Q: An exposed methionine sits on a helix of this target, a bacterial DUF4250 domain-containing protein, with charged residues just beyond it. How does the starting design, an 88-residue minibinder, meet that surface?

Target sequence: MNREDVINMDANLLVSIMNMKLRDNYDSLQSLCYDLDLKEEDIVHRCKSIGYEYNKLHNQFKAF

Starting binder: SKKEREIMKKLIEILDRLIEQIKDERVKSILKDLREILKKTVEDPDYPEGGGNPNFLEIALKFAKKVAKKLSPEDEKKVEELIKKLNQ

Predicted complex (target, then binder):
């Protein structure tokens, strides 16, 4: 997954893929973005567009 | 549901074939991620379905159909049948 994918992928797929990686491979969104060379602000914006926000306590995007 | 779990299992089989055929590494990576989410959902009843997104299965099927349309008319038809089953 790269920066173009974050911009162009269906946001429902993006949320699901991010939540899998956060659950299984990364302890924070910041560490995920650093390792994969992604922009945190783009991911947050795309997920928010479909009603999901990053919840730091659960390390997951959650519906609000 | 039992129906959704059967659809997920069949989608995993289709994704395996598409992953072997696709040459675009970006699309291949996406297909692998979708397959992994499905596999974890099917294998572990405590794993959050669709990574906590209830729309995941429908959207994964639509993505798979789009990819299959370019690679495999047979698999495109199979995905369309799964979409219809999900909606009944």

A: That methionine is M20. Binder helix 2 surrounds it with D33, E36 and I37, while R26, D33 and K40 form salt bridges to target D5, K21 and D24, respectively. The following binder loop runs past target R23, N19, S16 and N12, and helix 3 covers target L13. All structures and binding effects here are computed, not measured, so they may be mistaken.

Q: What does I30E, in binder helix 2, do?

A: Computed binding goes down sharply. I30 rests against target M9. Glutamate still reaches M9 but brings a negative charge near target D5, so repulsion and the cost of partly burying a charge are likely causes.

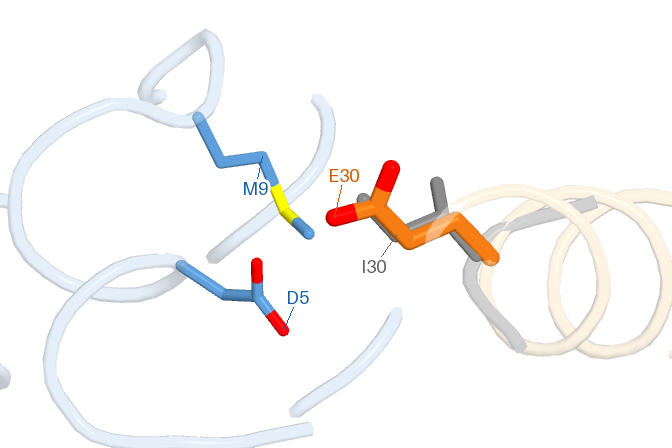
Binder I30E beside target D5 and M9, with the old side chain gray, the new one orange and target residues blue. These views use one predicted model apiece and draw its polar contacts as dashes; the description keeps to bonds found in a majority of the models.

Q: And D33H, a turn along the same helix?

A: It is predicted to be deleterious. D33 lies against target I17 and M20 while pairing with K21. Histidine touches the same residues, but a hydrogen bond replaces the salt bridge, probably a poorer match for lysine. Binder L34 also loses target I17, and binder E36 ends up near the like charge of target D24.

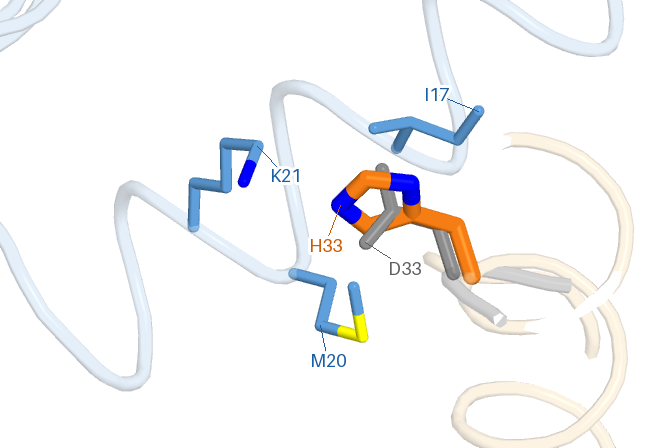
Binder D33H with target I17, M20 and K21.

Q: What about R26M in helix 2 together with F56P in helix 3?

A: The pair is predicted to be strongly deleterious. In the starting design, R26 pairs with target D5, and F56 covers target L13 and S16. The variant has no reliable placement on the target, so its contacts are unknown. Proline may disrupt helix 3, but this step cannot separate the substitutions.

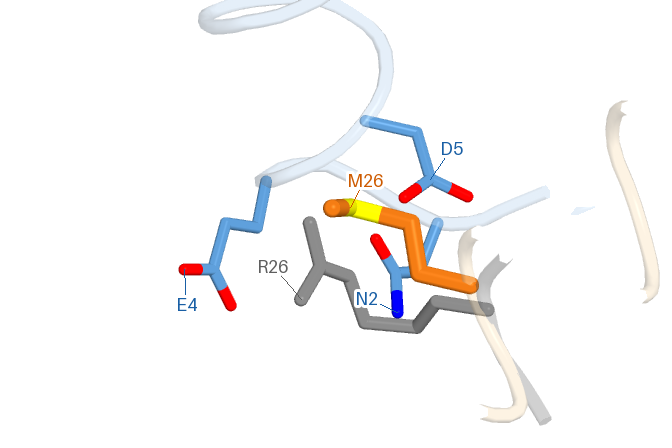
Binder R26M with target N2, E4 and D5.

Q: How does I30E fare alongside D33G?

A: Computed binding goes far down, and the predictions settle on no trustworthy arrangement. I30E already causes a large drop alone. Glycine also removes the side chain that meets target I17, M20 and K21 and may loosen the helix, though its share is unclear.

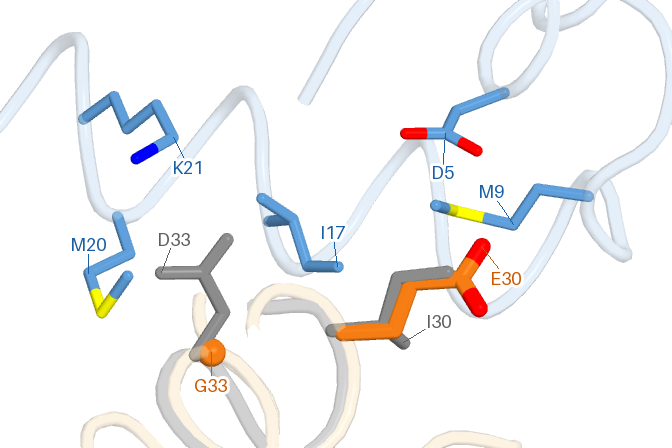
Binder I30E and D33G, laid onto the earlier design's pose, with target D5, M9, I17, M20 and K21.

Q: What comes of Y47L and N53M, both in the binder loop?

A: Together they bring computed binding down. Leucine keeps the contact Y47 makes with target R23. Methionine lies against target N12, V15 and Y52 but gives up the hydrogen bonds from N53 to the backbone and side chain of N12, which may help anchor the loop. Binder P48 also loses target R23, and binder L34 and F56 lose target I17 and L13, respectively.

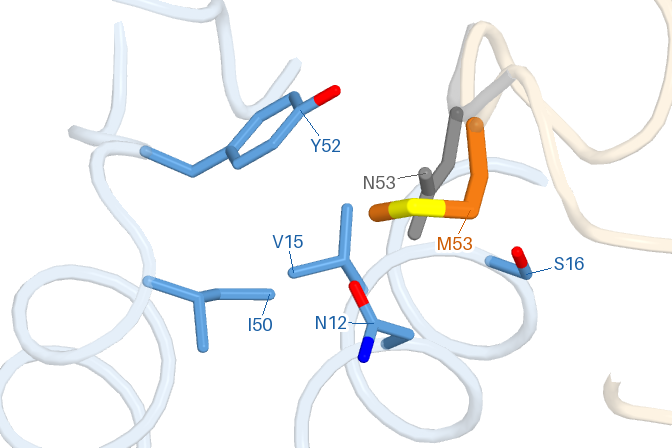
Binder N53M with target N12, V15, S16, I50 and Y52.

Q: The next step combines I37T in helix 2 with K78E in helix 4. What happens?

A: A large deleterious effect is predicted. I37 nestles among target S16, I17 and M20, which the smaller, more polar threonine only grazes, and binder D33 loses M20. Position 78 has no lasting target contact in either form. That points toward I37T, although the charge reversal could act indirectly.

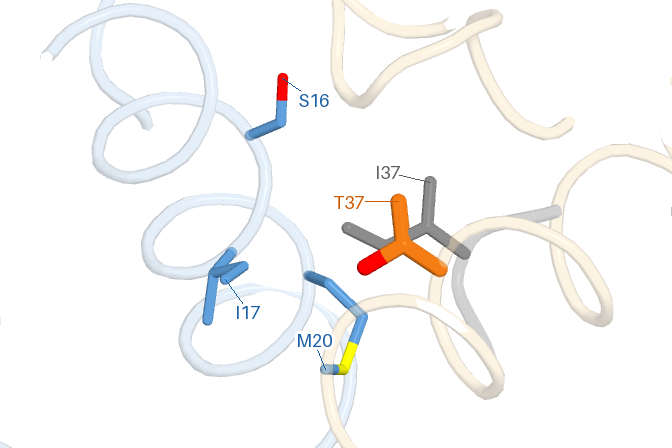
Binder I37T with target S16, I17 and M20.

Q: And R26S with S29E, near the start of helix 2?

A: Computed binding goes up, and this design replaces the start as the current lead. S26 hydrogen bonds to target D5 in place of the arginine salt bridge, while E29 keeps the hydrogen bond that serine makes to the backbone of target M1. A short serine may cost less to hold still than arginine, but the contacts do not clearly explain the gain.

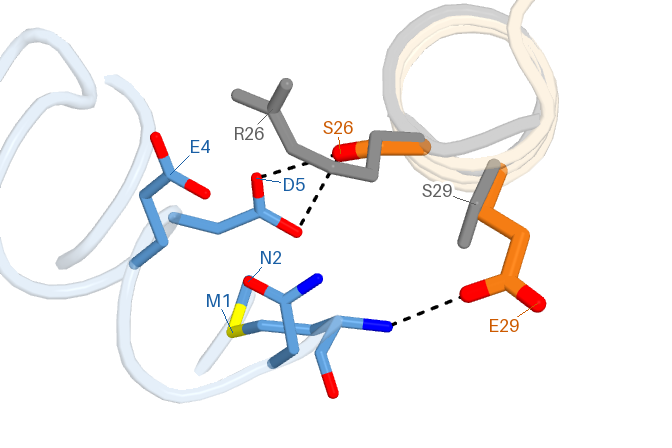
Binder R26S and S29E with target M1, N2, E4 and D5.

Q: On that background, what does F56V do in helix 3?

A: It is predicted to be deleterious. The phenylalanine ring spans target L13 and S16, whereas valine merely brushes S16 and seems too short for the space. Binder L34 picks up L13, but binder G50 loses its backbone hydrogen bond to S16, and binder I59 loses target D10.

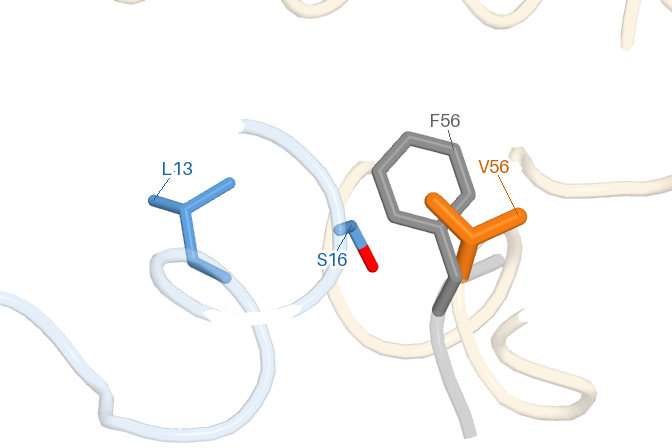
Binder F56V with target L13 and S16.

Q: What if binder position 29 changes again, with E29M?

A: Computed binding stays about level, so the current lead keeps E29. Methionine gives up the hydrogen bond to the backbone of target M1 and hardly meets that residue, suggesting that this bond contributes little.

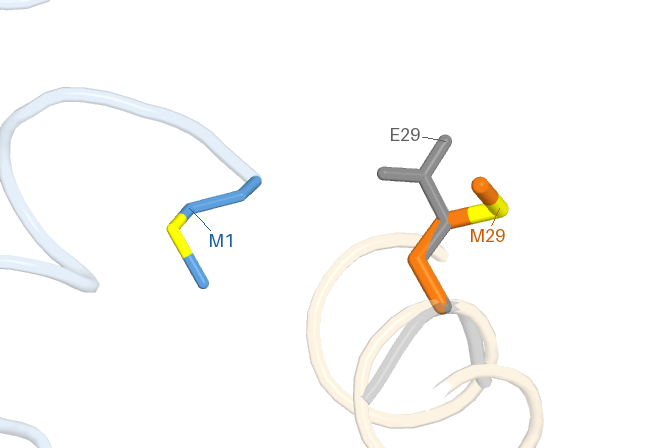
Binder E29M with target M1.

Q: How about I37G in helix 2?

A: Computed binding goes down. With no side chain here to meet target S16, I17 and M20, the binder shifts. Its G37 backbone and T41 form hydrogen bonds to target R23, its N53 bonds to S16, and its L34 reaches target L13. These apparently fail to compensate, as binder D33 and E36 leave M20 and binder K40 loses its salt bridge to target D24.

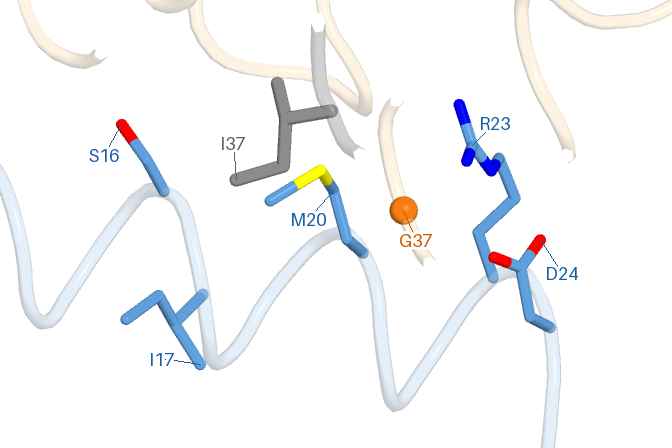
Binder I37G with target S16, I17, M20, R23 and D24.

Q: What does G51A do in the loop?

A: The substitution is predicted to be beneficial and joins the current lead. Alanine keeps glycine's backbone hydrogen bond to target N19 and adds contact with target S16. Its methyl group probably fills a small gap, and may also make the loop less flexible.

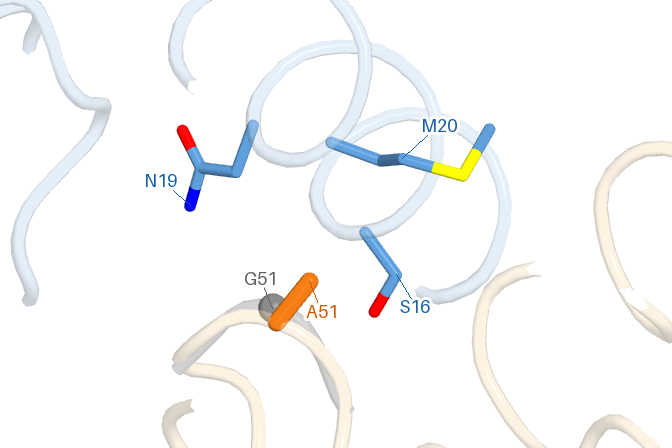
Binder G51A with target S16, N19 and M20.

Q: And glutamine in both helix 2 and the loop, D33Q with A51Q?

A: Computed binding goes down steeply. Q33 still touches target I17, but it loses M20 and trades the K21 salt bridge for a hydrogen bond. Q51 keeps neither of alanine's contacts with target S16 and N19, and binder N53 loses a hydrogen bond it makes to target Y52 in the current lead. Lost charge pairing and a crowded loop could both contribute.

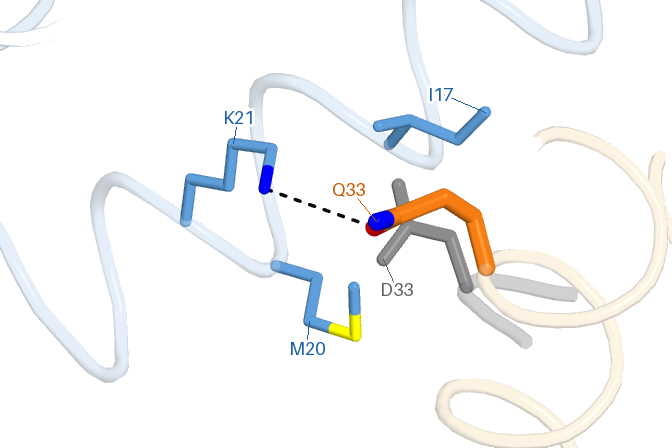
Binder D33Q with target I17, M20 and K21.

Q: What follows from I37H in helix 2 plus G50E in the loop?

A: This step is predicted to be highly deleterious. Of isoleucine's target partners, histidine retains only M20. E50 loses glycine's backbone hydrogen bond to target S16 and finds no stable replacement. Binder Y47 gains a hydrogen bond to target R23, but binder D33, E36 and P48 lose target I17, M20 and R23, respectively. Either substitution could be spoiling the close fit.

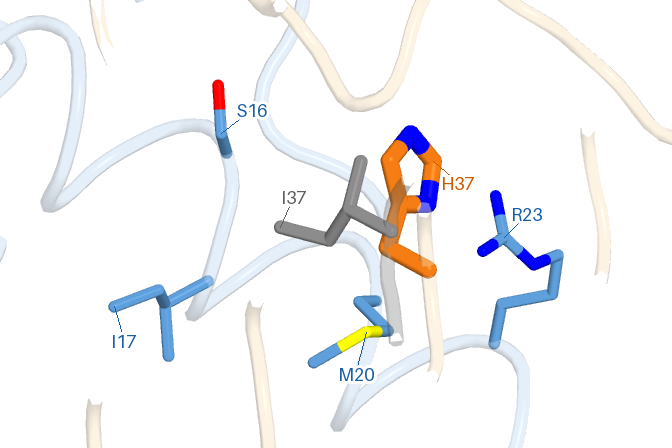
Binder I37H with target S16, I17, M20 and R23.

Q: How does F56L compare with the current lead?

A: Computed binding goes down. Leucine holds the contact with target S16 but loses L13. Since valine also misses L13, hydrophobic character alone seems insufficient at this helix 3 position, and the ring's reach probably matters.

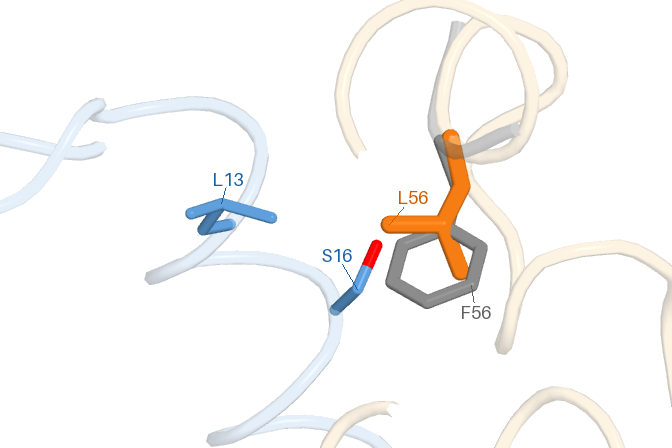
Binder F56L with target L13 and S16.

Q: What about P48L in the loop?

A: The prediction is strongly deleterious. P48 leans on target R23, while leucine makes no consistent contact with the target. Farther along the loop, G50 loses its hydrogen bond to target S16, A51 loses its S16 contact, and N53 loses its hydrogen bond to target Y52. Proline's constrained backbone likely holds the loop in shape.

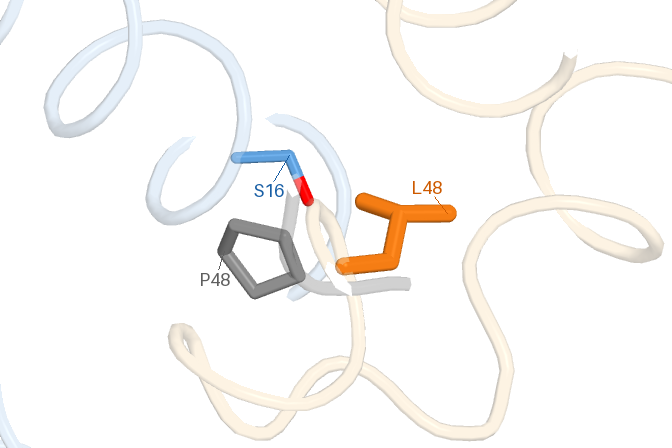
Binder P48L with target S16, the old binder laid onto the new pose.

Q: And D33W in helix 2 with N53S in the loop?

A: Computed binding goes down a long way. Tryptophan spreads across target M1, M9, I17 and M20 but forfeits the K21 salt bridge. Serine only skims target N12, S16 and Y52, without asparagine's hydrogen bonds. Binder A51 gains side contact with target N19, but binder E29 comes near the negative charge of target D5, and binder I59 loses target D10. Broader nonpolar contact apparently cannot offset the polar losses, though neither substitution is isolated.

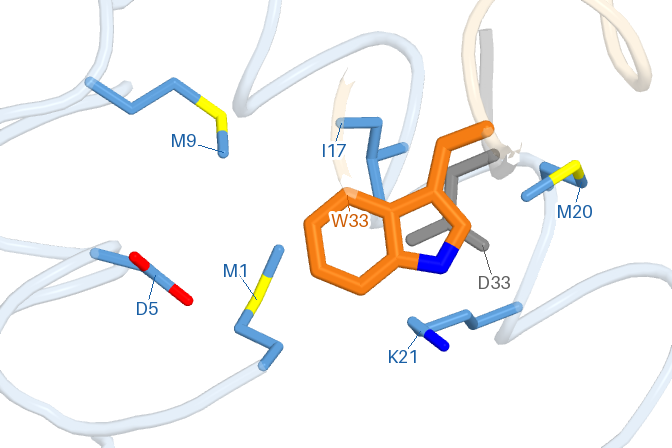
Binder D33W with target M1, D5, M9, I17, M20 and K21.

Q: What does I59A do in helix 3?

A: Computed binding goes up greatly, making this the current lead. I59 presses against target D10, N12 and L13, whereas alanine touches only L13. The contacts alone do not explain the gain. Possibly the bulky nonpolar side chain crowds the polar D10 and N12 or shields them from water, and alanine relieves this while also favoring the helix.

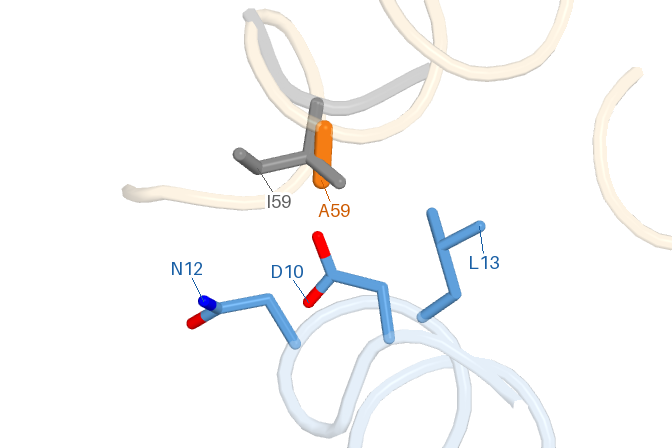
Binder I59A with target D10, N12 and L13.

Q: Which design comes out best overall?

A: The one carrying R26S, S29E, G51A and I59A. Its computed binding is far above that of the start, and its interface is predicted with confidence.

Final binder: SKKEREIMKKLIEILDRLIEQIKDESVKEILKDLREILKKTVEDPDYPEGAGNPNFLEAALKFAKKVAKKLSPEDEKKVEELIKKLNQ

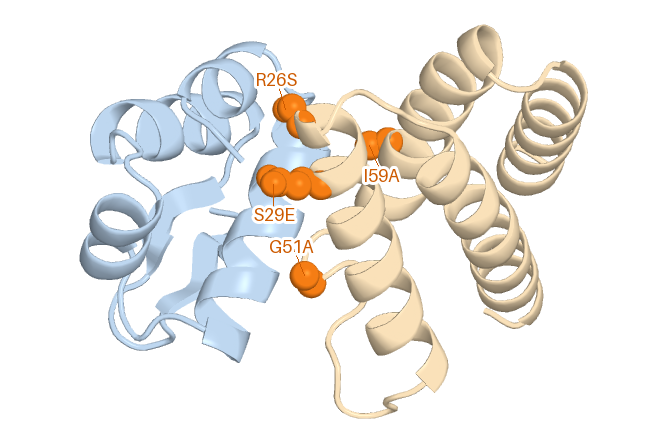
The final complex, with the target pale blue, the binder pale orange and the side chains that differ from the start as orange spheres.

Q: So what does this target want from a binder?

A: The predictions favor nonpolar cover for target M9, L13, I17 and M20, with isoleucine at binder positions 30 and 37 and the phenylalanine ring at 56. Beside that cover, they favor aspartate at 33 to pair with target K21 and, judging from paired substitutions only, asparagine at 53 to hydrogen bond with target N12 and Y52.

In the binder loop they favor proline at 48 and small residues whose backbones can approach target S16 and N19, with alanine at 51 and probably glycine at 50. Alanine is also preferred to isoleucine at 59. S26 and E29 are favored as a pair, though position 29 accepts methionine about equally well.

The predictions argue against a negative charge at binder position 30 near target D5, shrinking the side chains at 37 or 56, putting long side chains at 50 or 51, and trading well-placed polar contacts for bulk.